# Side chains at the interface of a YhbY minibinder

The target is the ribosome assembly RNA-binding protein YhbY, from Pseudomonadota.

Target sequence: MELSDSQKKHLKGLAHDLNPVVMIGQHGLKPSIMEAIDQALEHHQLIKIRISADNRDLRDEWLAKILEHVSEASVIQKIGHIVVLYQRNPKKPDMTRHSS

Starting minibinder: SERRRRYVRELREFVRELRRKSRRARRYLDELLEDIEHFEQGEMSLKDLIGEIEYIEVEDEEVREVLRELREENRRLAERYFGEYPQ

The two are predicted to dock like this:
């Protein structure tokens, strides 16, 4: 599912003040972390995660593995150790639209 | 805002000073300078910037000491200009 530039900008605004709901630290990408990301995307559609890998190459590697797992997710923003992910859940209200 | 600009100016200068004093901390401090730029441009919240500074985990004792100094100064600056240190 491809997001328009306007939709991405809207989602970035919504994500700005979110707290990270998944923190990936010294133990890496364990199955429990992948499951937490699945559940967070299912419940919230738009989440902030923190990837505390020691360097940029490792952070990119971990992000790539996460995206292989949640292949329908889009990266909305990637700054420092923070990544904002969006995955539409058809059972939930569409966050890419302004309120009605 | 004027407070945001003053905070950024002082924090950036302090990070640059630490960068000159420790070659071993340089790669971490260079990333933090980029984070400060993102904060200045409104792309990163204050809480996220503090997280970039607070949650670096390194084993190198020289780098740990540099980060301790930075964290202490950032706490003073954030409290001075924003009245809080959100984590």
């Amino acid at each position: 599912m491809e997001l328009s530039d306007s939709q991405k900008k809207h989602l970035k605004g919504l994500a700005h003040d979110l707290n990270p709901v998944v923190m990936i630290g010294q133990h890496g990408l364990k199955p429990s972390i992948m499951e937490a990301i699945d559940q967070a995307l299912e419940h919230h559609q738009l989440i902030k995660i923190r990837i505390s890998a020691d360097n940029r190459d490792l952070r990119d590697e971990w992000l790539a593995k996460i995206l292989e797992h949640v292949s329908e997710a889009s990266v909305i923003q990637k700054i420092g150790h923070i990544v904002v992910l969006y995955q539409r859940n058809p059972k939930k209200p569409d966050m890419t639209r302004h309120s009605s | 805002s004027e407070r945001r600009r003053r905070y950024v100016r002082e924090l950036r200068e302090f990070v640059r000073e630490l960068r000159r004093k420790s070659r071993r901390a340089r790669r971490y401090l260079d990333e933090l300078l980029e984070d400060i730029e993102h904060f200045e441009q409104g792309e990163m919240s204050l809480k996220d910037l503090i997280g970039e500074i607070e949650y670096i985990e390194v084993e190198d004792e020289e780098v740990r000491e540099v980060l301790r100094e930075l964290r202490e100064e950032n706490r003073r600056l954030a409290e001075r200009y924003f009245g809080e240190y959100p984590q």

Every structure and binding effect described here is computed, and none is measured.

## The binder's second helix

Q: Round 1 puts glutamate in place of Asp35, a binder residue that only grazes the target's Ile79 and Gly80. Does one more methylene matter?

A: The variant is much less likely to bind, by the model, so the start remains the running best. Glu35 grazes the same residues. Space may be tight, but the contacts do not explain the drop.

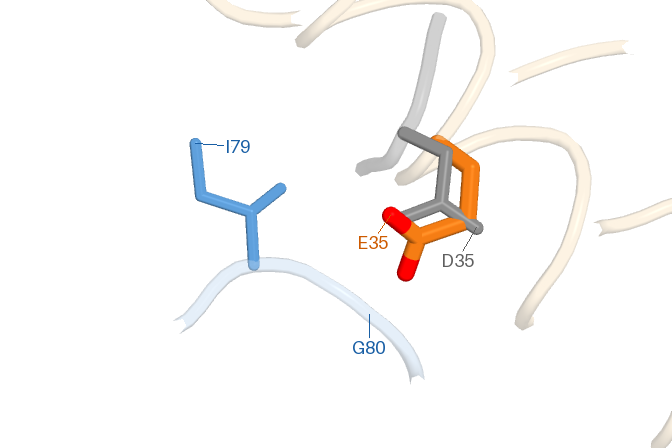
Glutamate in place of Asp35 near the target's Ile79 and Gly80, with the old side chain gray, the new one orange and target residues blue. Throughout, dashed lines are the polar contacts of just the one model drawn; some don't hold up in repeat predictions, and the text doesn't count them.

Q: The binder's Glu31 lies against the target's Arg56 and forms salt bridges with it and Arg59. What does arginine in place of Glu31 do?

A: Binding becomes far less likely in the model, which cannot place the binder reliably. A positive charge facing two arginines probably turns attraction into repulsion.

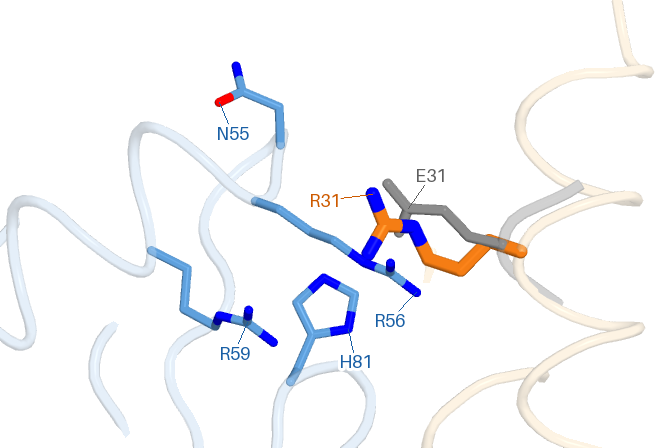
Arginine in place of Glu31, with the target's Asn55, Arg56, Arg59 and His81.

## The third helix and its neighbors

Q: Round 3 combines aspartate in place of Glu52 with isoleucine in place of Val58. Glu52 salt-bridges the target's Arg50, rests against Gly80 and His81, and hydrogen-bonds to the latter's backbone and side chain. Val58 brushes the target's Asp54. How does the pair fare?

A: This design is more likely to bind, by the model, and becomes the running best with both swaps. Asp52 keeps the salt bridge and the backbone hydrogen bond, while Ile58 settles against Asp54. The binder's Asp48 gains a salt bridge and a backbone hydrogen bond with the target's Arg50, plus contact with Ile82, although the binder's Arg27 loses its salt bridge to Asp54. The shorter acid may let two carboxylates share Arg50, but this round cannot separate the swaps.

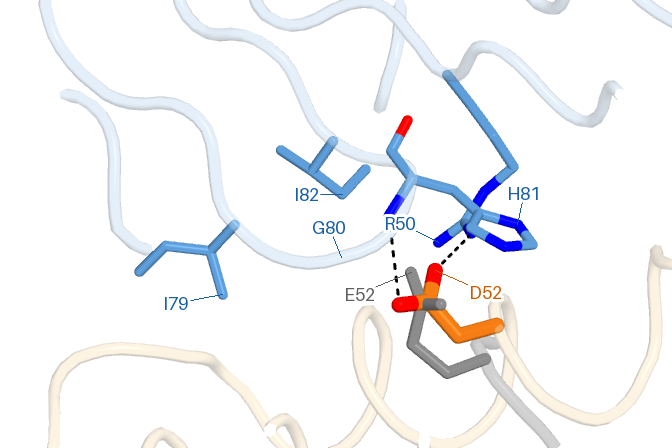
Aspartate in place of Glu52, with the target's Arg50 and Ile79 through Ile82.

Q: The binder's Arg27 now just skims the target's Asp54 and Asn55, and its Glu43 skims the target's His16, Gln77 and Ile79. What about tryptophan in place of Arg27 with glutamine in place of Glu43?

A: The model finds binding much less likely. Trp27 leans on Asp54, Gln43 stays peripheral, and the binder's Gly51 loses its backbone hydrogen bond to the target's Arg50. Either swap could be responsible.

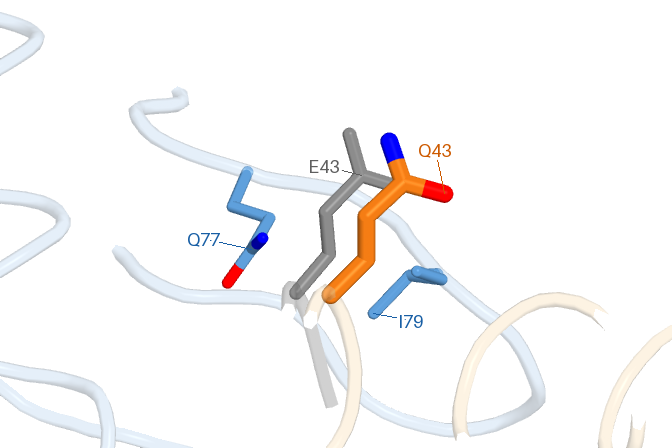
Glutamine in place of Glu43, with the target's Gln77 and Ile79.

Q: The binder's Glu34 forms a salt bridge with the target's Arg56. How does phenylalanine in place of Glu34 compare?

A: It leaves the design far less likely to bind, by the model. Aromatic rings can stack on arginine, but Phe34 finds no lasting contact, so the charge pair seems to be what counts.

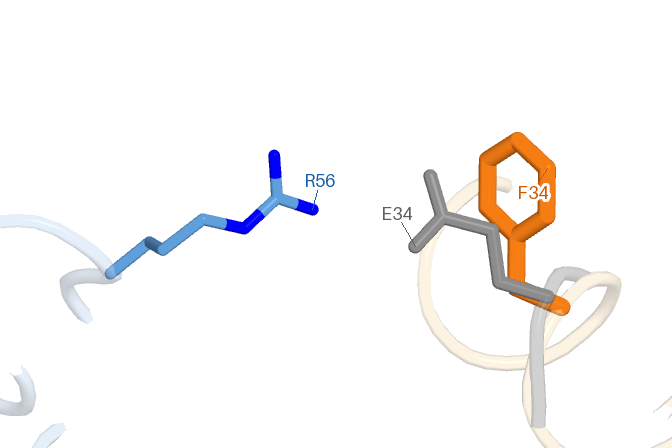
Phenylalanine in place of Glu34, with the target's Arg56.

Q: Round 6 tries lysine in place of Asp35, the binder acid at the fringe of the target's Ile79 and Gly80. What follows?

A: Predicted binding is much less likely, and no trustworthy arrangement of the complex emerges. Lysine's charge may suit this arginine-rich face poorly, but glutamate also loses here, so length may be the shared problem.

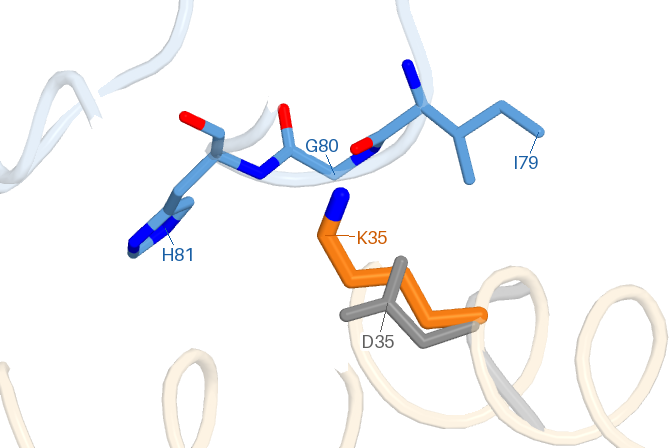
Lysine in place of Asp35, laid onto the earlier design's pose, with the target's Ile79, Gly80 and His81.

Q: Next come asparagine in place of Arg27 and serine in place of Gly51. Arg27 lightly touches the target's Asp54 and Asn55, and Gly51's backbone hydrogen-bonds to the target's Arg50. What do these small polar residues do?

A: By the model, they make binding far less likely, and the binder's position becomes uncertain. Serine might crowd Arg50, or the charge at position 27 might be missed.

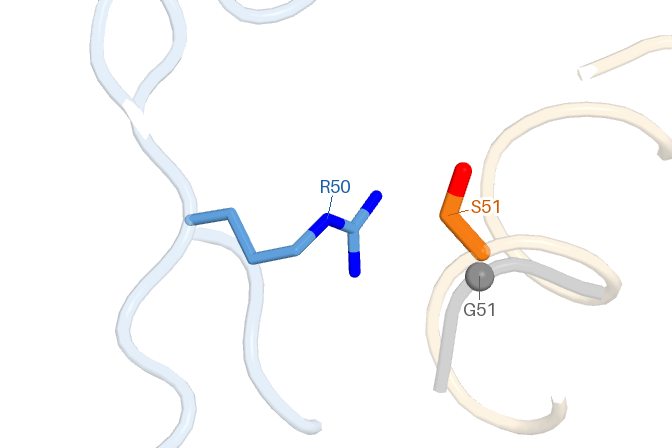
Serine in place of Gly51, with the target's Arg50.

## The loop between the second and third helices

Q: The binder's Glu43 makes only glancing contact with the target's His16, Gln77 and Ile79. What happens with serine in place of Glu43?

A: The design is much less likely to bind, by the model. Ser43 has the same faint contacts, which leaves the result unexplained.

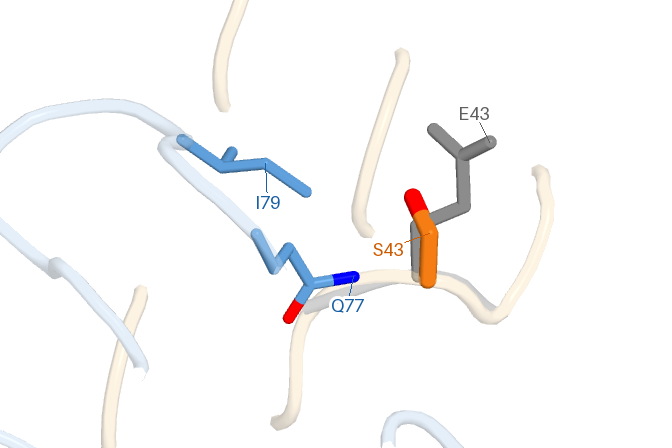
Serine in place of Glu43, with the target's Gln77 and Ile79.

Q: And with arginine in place of Glu43, beside those same three target residues?

A: Again the model makes binding far less likely. Arg43 does reach the target's Ile79, but the binder's Gly51 loses its backbone hydrogen bond to the target's Arg50. The added positive charge may cost more than the new contact repays.

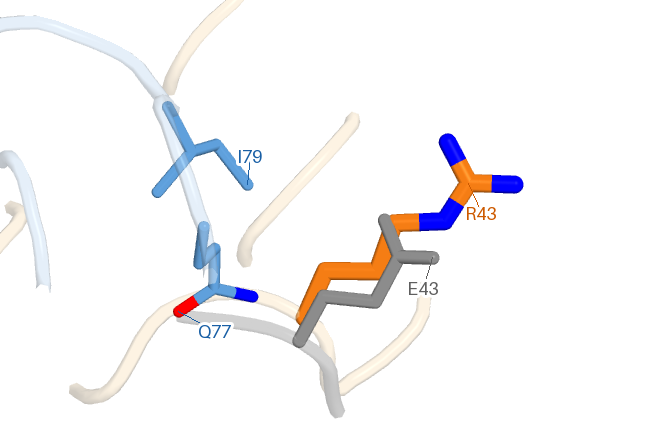
Arginine in place of Glu43, with the target's Gln77 and Ile79.

## Around the target's arginines

Q: Round 10 puts glutamate in place of Asp52 while keeping Ile58. The binder's Asp52 salt-bridges the target's Arg50, touches His81 and hydrogen-bonds to its backbone. Which acid does the model prefer?

A: With glutamate, the design is less likely to bind. Glu52 regains contact with the target's Gly80 and a hydrogen bond to the His81 side chain, and the binder's Tyr28 meets the target's Asp54. However, the binder's Asp48 loses its links to Arg50 and Ile82. This isolates a benefit of Asp52, which probably lies in making room for its neighbor.

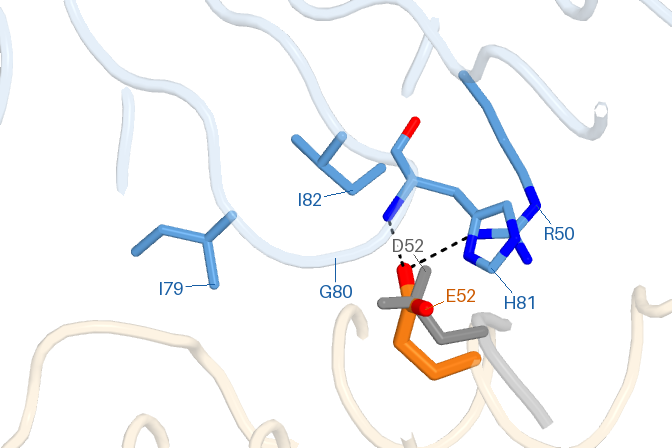
Glutamate in place of Asp52, with the target's Arg50 and Ile79 through Ile82.

Q: The binder's Glu31 pairs with the target's Arg56 and Arg59. What comes of glutamine in place of Glu31, similar in shape but neutral?

A: Binding is far less likely, by the model. Gln31 manages only a hydrogen bond to Arg59. Elsewhere, the binder's Tyr28 gains contact with the target's Asp54, and its Ile56 parts from the target's His81. Together with round 2, this suggests that the negative charge itself is needed.

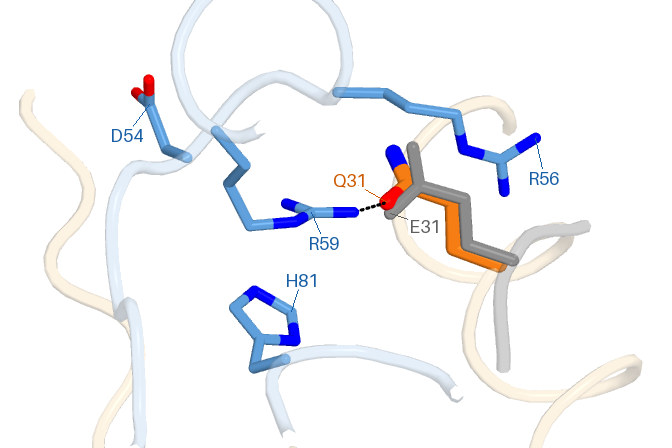
Glutamine in place of Glu31, with the target's Asp54, Arg56, Arg59 and His81.

Q: In the loop after the binder's third helix, Glu57 rests against the target's Gln26. What is the effect of proline in place of Glu57?

A: The model rates the design more likely to bind, and Pro57 joins the running best. Its ring sits against the target's Ser52 and Ala53. The binder's Tyr28 gains contact with the target's Asp54, while Gly51 gives up its hydrogen bond to the target's Arg50. Proline plausibly stiffens the loop and offers a compact nonpolar surface to two small residues.

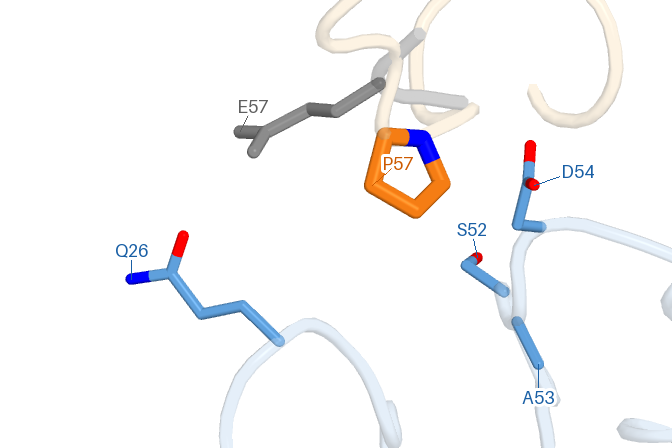
Proline in place of Glu57, with the target's Gln26, Ser52, Ala53 and Asp54.

Q: Round 13 pairs valine in place of Arg27 with glutamate in place of Asp48. In the running best, Arg27 again salt-bridges the target's Asp54 and hydrogen-bonds to its backbone. Asp48 salt-bridges the target's Lys48 and Arg50, makes a backbone hydrogen bond with Arg50 and touches Ile82. What results?

A: This variant is much less likely to bind, by the model. Val27 has no consistent partner, and Glu48 keeps most contacts but drops the salt bridge to Arg50. Either lost charge pair could account for it.

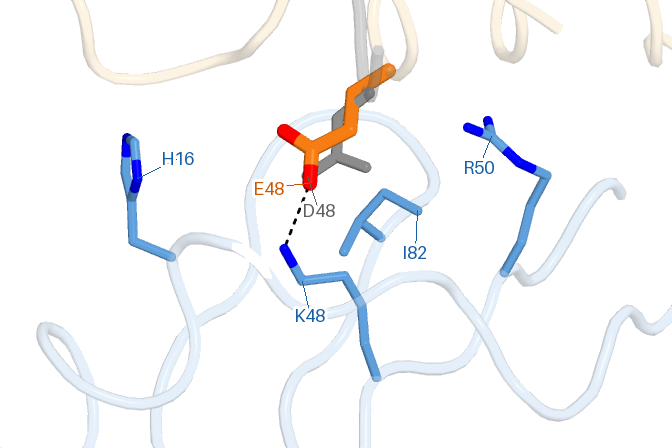
Glutamate in place of Asp48, with the target's His16, Lys48, Arg50 and Ile82.

Q: The binder's Asp52 holds the target's Arg50 and the His81 backbone while lying against Gly80 and His81. Where does threonine in place of Asp52 lead?

A: It leads to a design the model finds far less likely to bind. Thr52 merely rests on His81. The binder's Asp48 lets go of Arg50, and its Gly42 loses a backbone hydrogen bond to the target's His16. A short side chain is apparently not enough without the carboxylate.

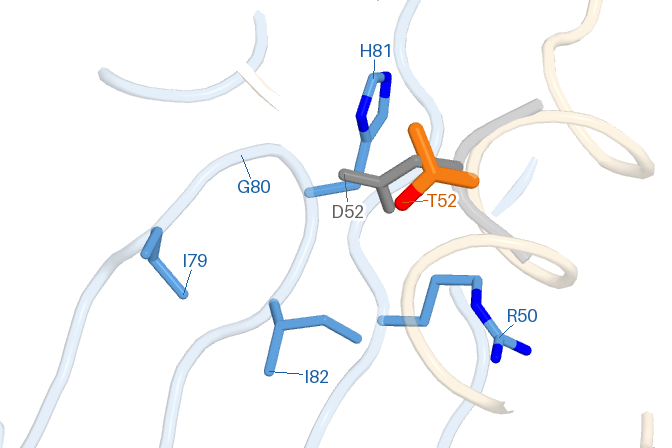
Threonine in place of Asp52, with the target's Arg50 and Ile79 through Ile82.

Q: Now take isoleucine in place of Glu34 with glutamate in place of Asp52. The old residues salt-bridge the target's Arg56 and Arg50, respectively. How does the model respond?

A: It judges binding much less likely. Ile34 makes no stable contact, and Glu52 keeps its own salt bridge while the binder's Asp48 loses the one to Arg50. Other contacts shift, including a new salt bridge from the binder's Glu43 to the target's Lys12. Rounds 5 and 10 suggest that both swaps contribute to the loss.

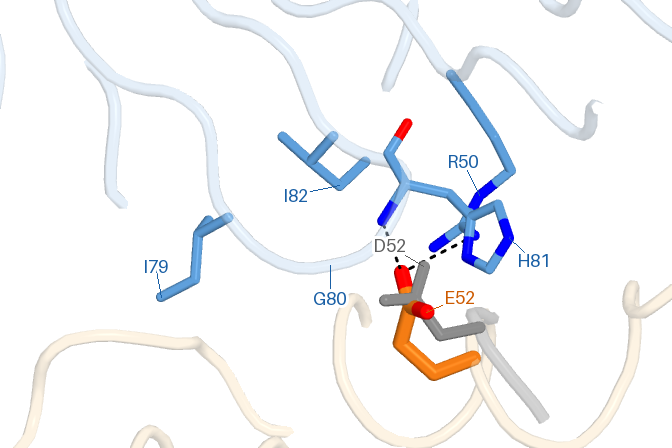
Glutamate in place of Asp52, with the target's Arg50 and Ile79 through Ile82.

Q: Round 16 brings arginine in place of Asp52 and histidine in place of Tyr55. Asp52 pairs with the target's Arg50, and Tyr55 lies across the target's Met23 and Arg50. What happens?

A: The design is far less likely to bind, by the model, and has no dependable docking position. Repulsion between Arg52 and Arg50 is a plausible cause, though the smaller ring at position 55 may contribute.

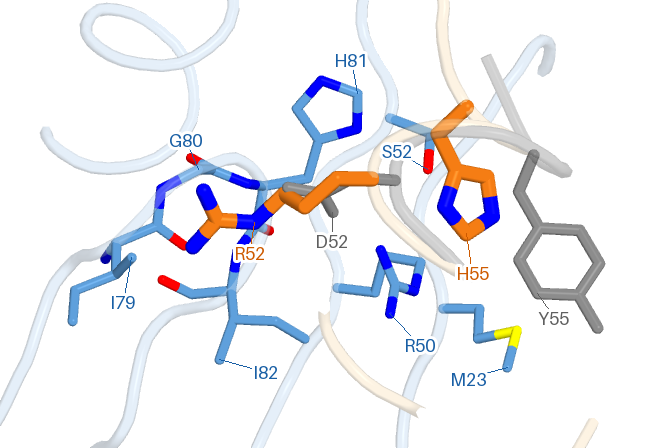
Arginine in place of Asp52 and histidine in place of Tyr55, laid onto the earlier design's pose, with the target's Met23, Arg50, Ser52 and Ile79 through Ile82.

## Beside the target's Ile79 and Arg50

Q: The binder's Glu43 still sits at the edge of the target's His16, Gln77 and Ile79. What does methionine in place of Glu43 change?

A: The design is about as likely to bind as before, by the model, and the running best keeps Glu43. Met43 lies against Ile79 and makes a backbone hydrogen bond with Gln77. These contacts may offset whatever glutamate provides, without arginine's positive charge.

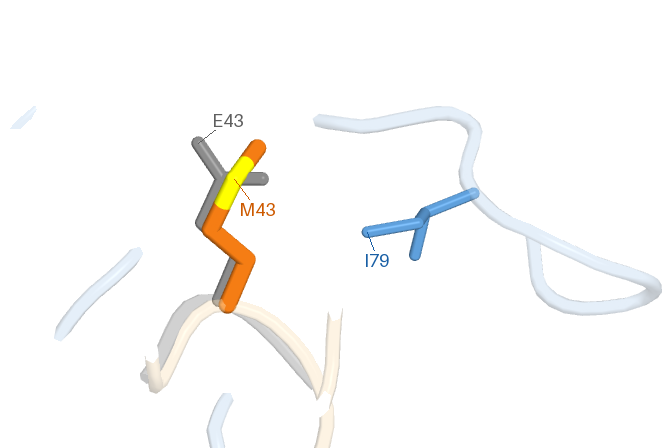
Methionine in place of Glu43, with the target's Ile79.

Q: The binder's Gly51 now only brushes the target's Arg50. What about lysine in place of Gly51?

A: Modelled binding becomes much less likely. Lys51 presses against Arg50, probably adding unwelcome bulk and positive charge beside a residue that two binder aspartates already hold.

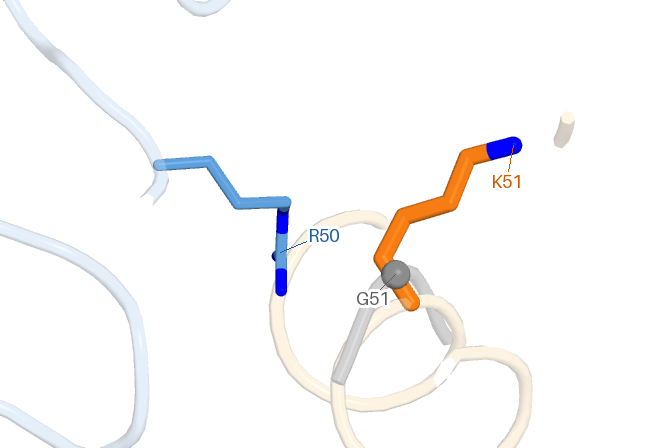
Lysine in place of Gly51, with the target's Arg50.

## The interface as a whole

The overall best is the round 12 design, carrying aspartate in place of Glu52, proline in place of Glu57 and isoleucine in place of Val58. By the model, it is far more likely to bind than the start, and its interface is predicted with confidence.

Final sequence: SERRRRYVRELREFVRELRRKSRRARRYLDELLEDIEHFEQGEMSLKDLIGDIEYIPIEDEEVREVLRELREENRRLAERYFGEYPQ

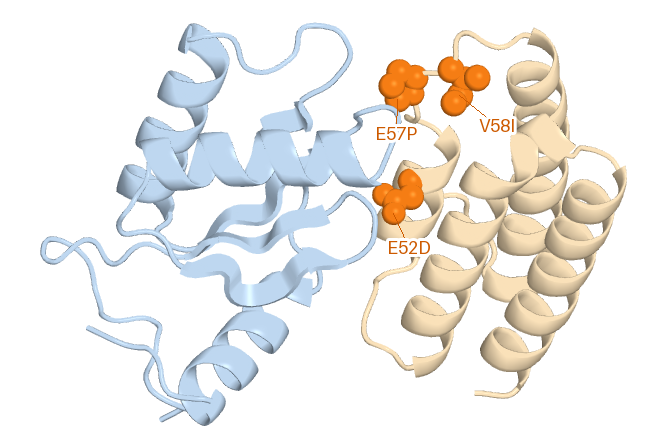
The final complex, with the target pale blue, the binder pale orange and side chains that differ from the start as orange spheres.

The predictions favor acids facing this target's basic residues. Binder positions 31 and 34 call for glutamate, both reaching the target's Arg56 and position 31 also reaching Arg59. Around the target's Arg50, the favored arrangement has aspartates at binder positions 48 and 52, with glycine at 51. The evidence for aspartate is firmer at 52, since 48 is never changed alone.

Proline is favored at binder position 57, against the target's Ser52 and Ala53. The binder's Arg27 and Tyr28 hold the target's Asp54, its His38 and Met44 cover the target's Ile79, and its Tyr55 lies over the target's Met23 and Arg50, though no round tests these individually.

The predictions argue against neutralizing or reversing the acids that meet arginines, lengthening the binder's Asp35 or Asp52, and adding positive charge at binder positions 43 or 51. They also advise care with lightly touching residues: Asp35 accepts neither replacement tried, and at Glu43 only methionine holds level.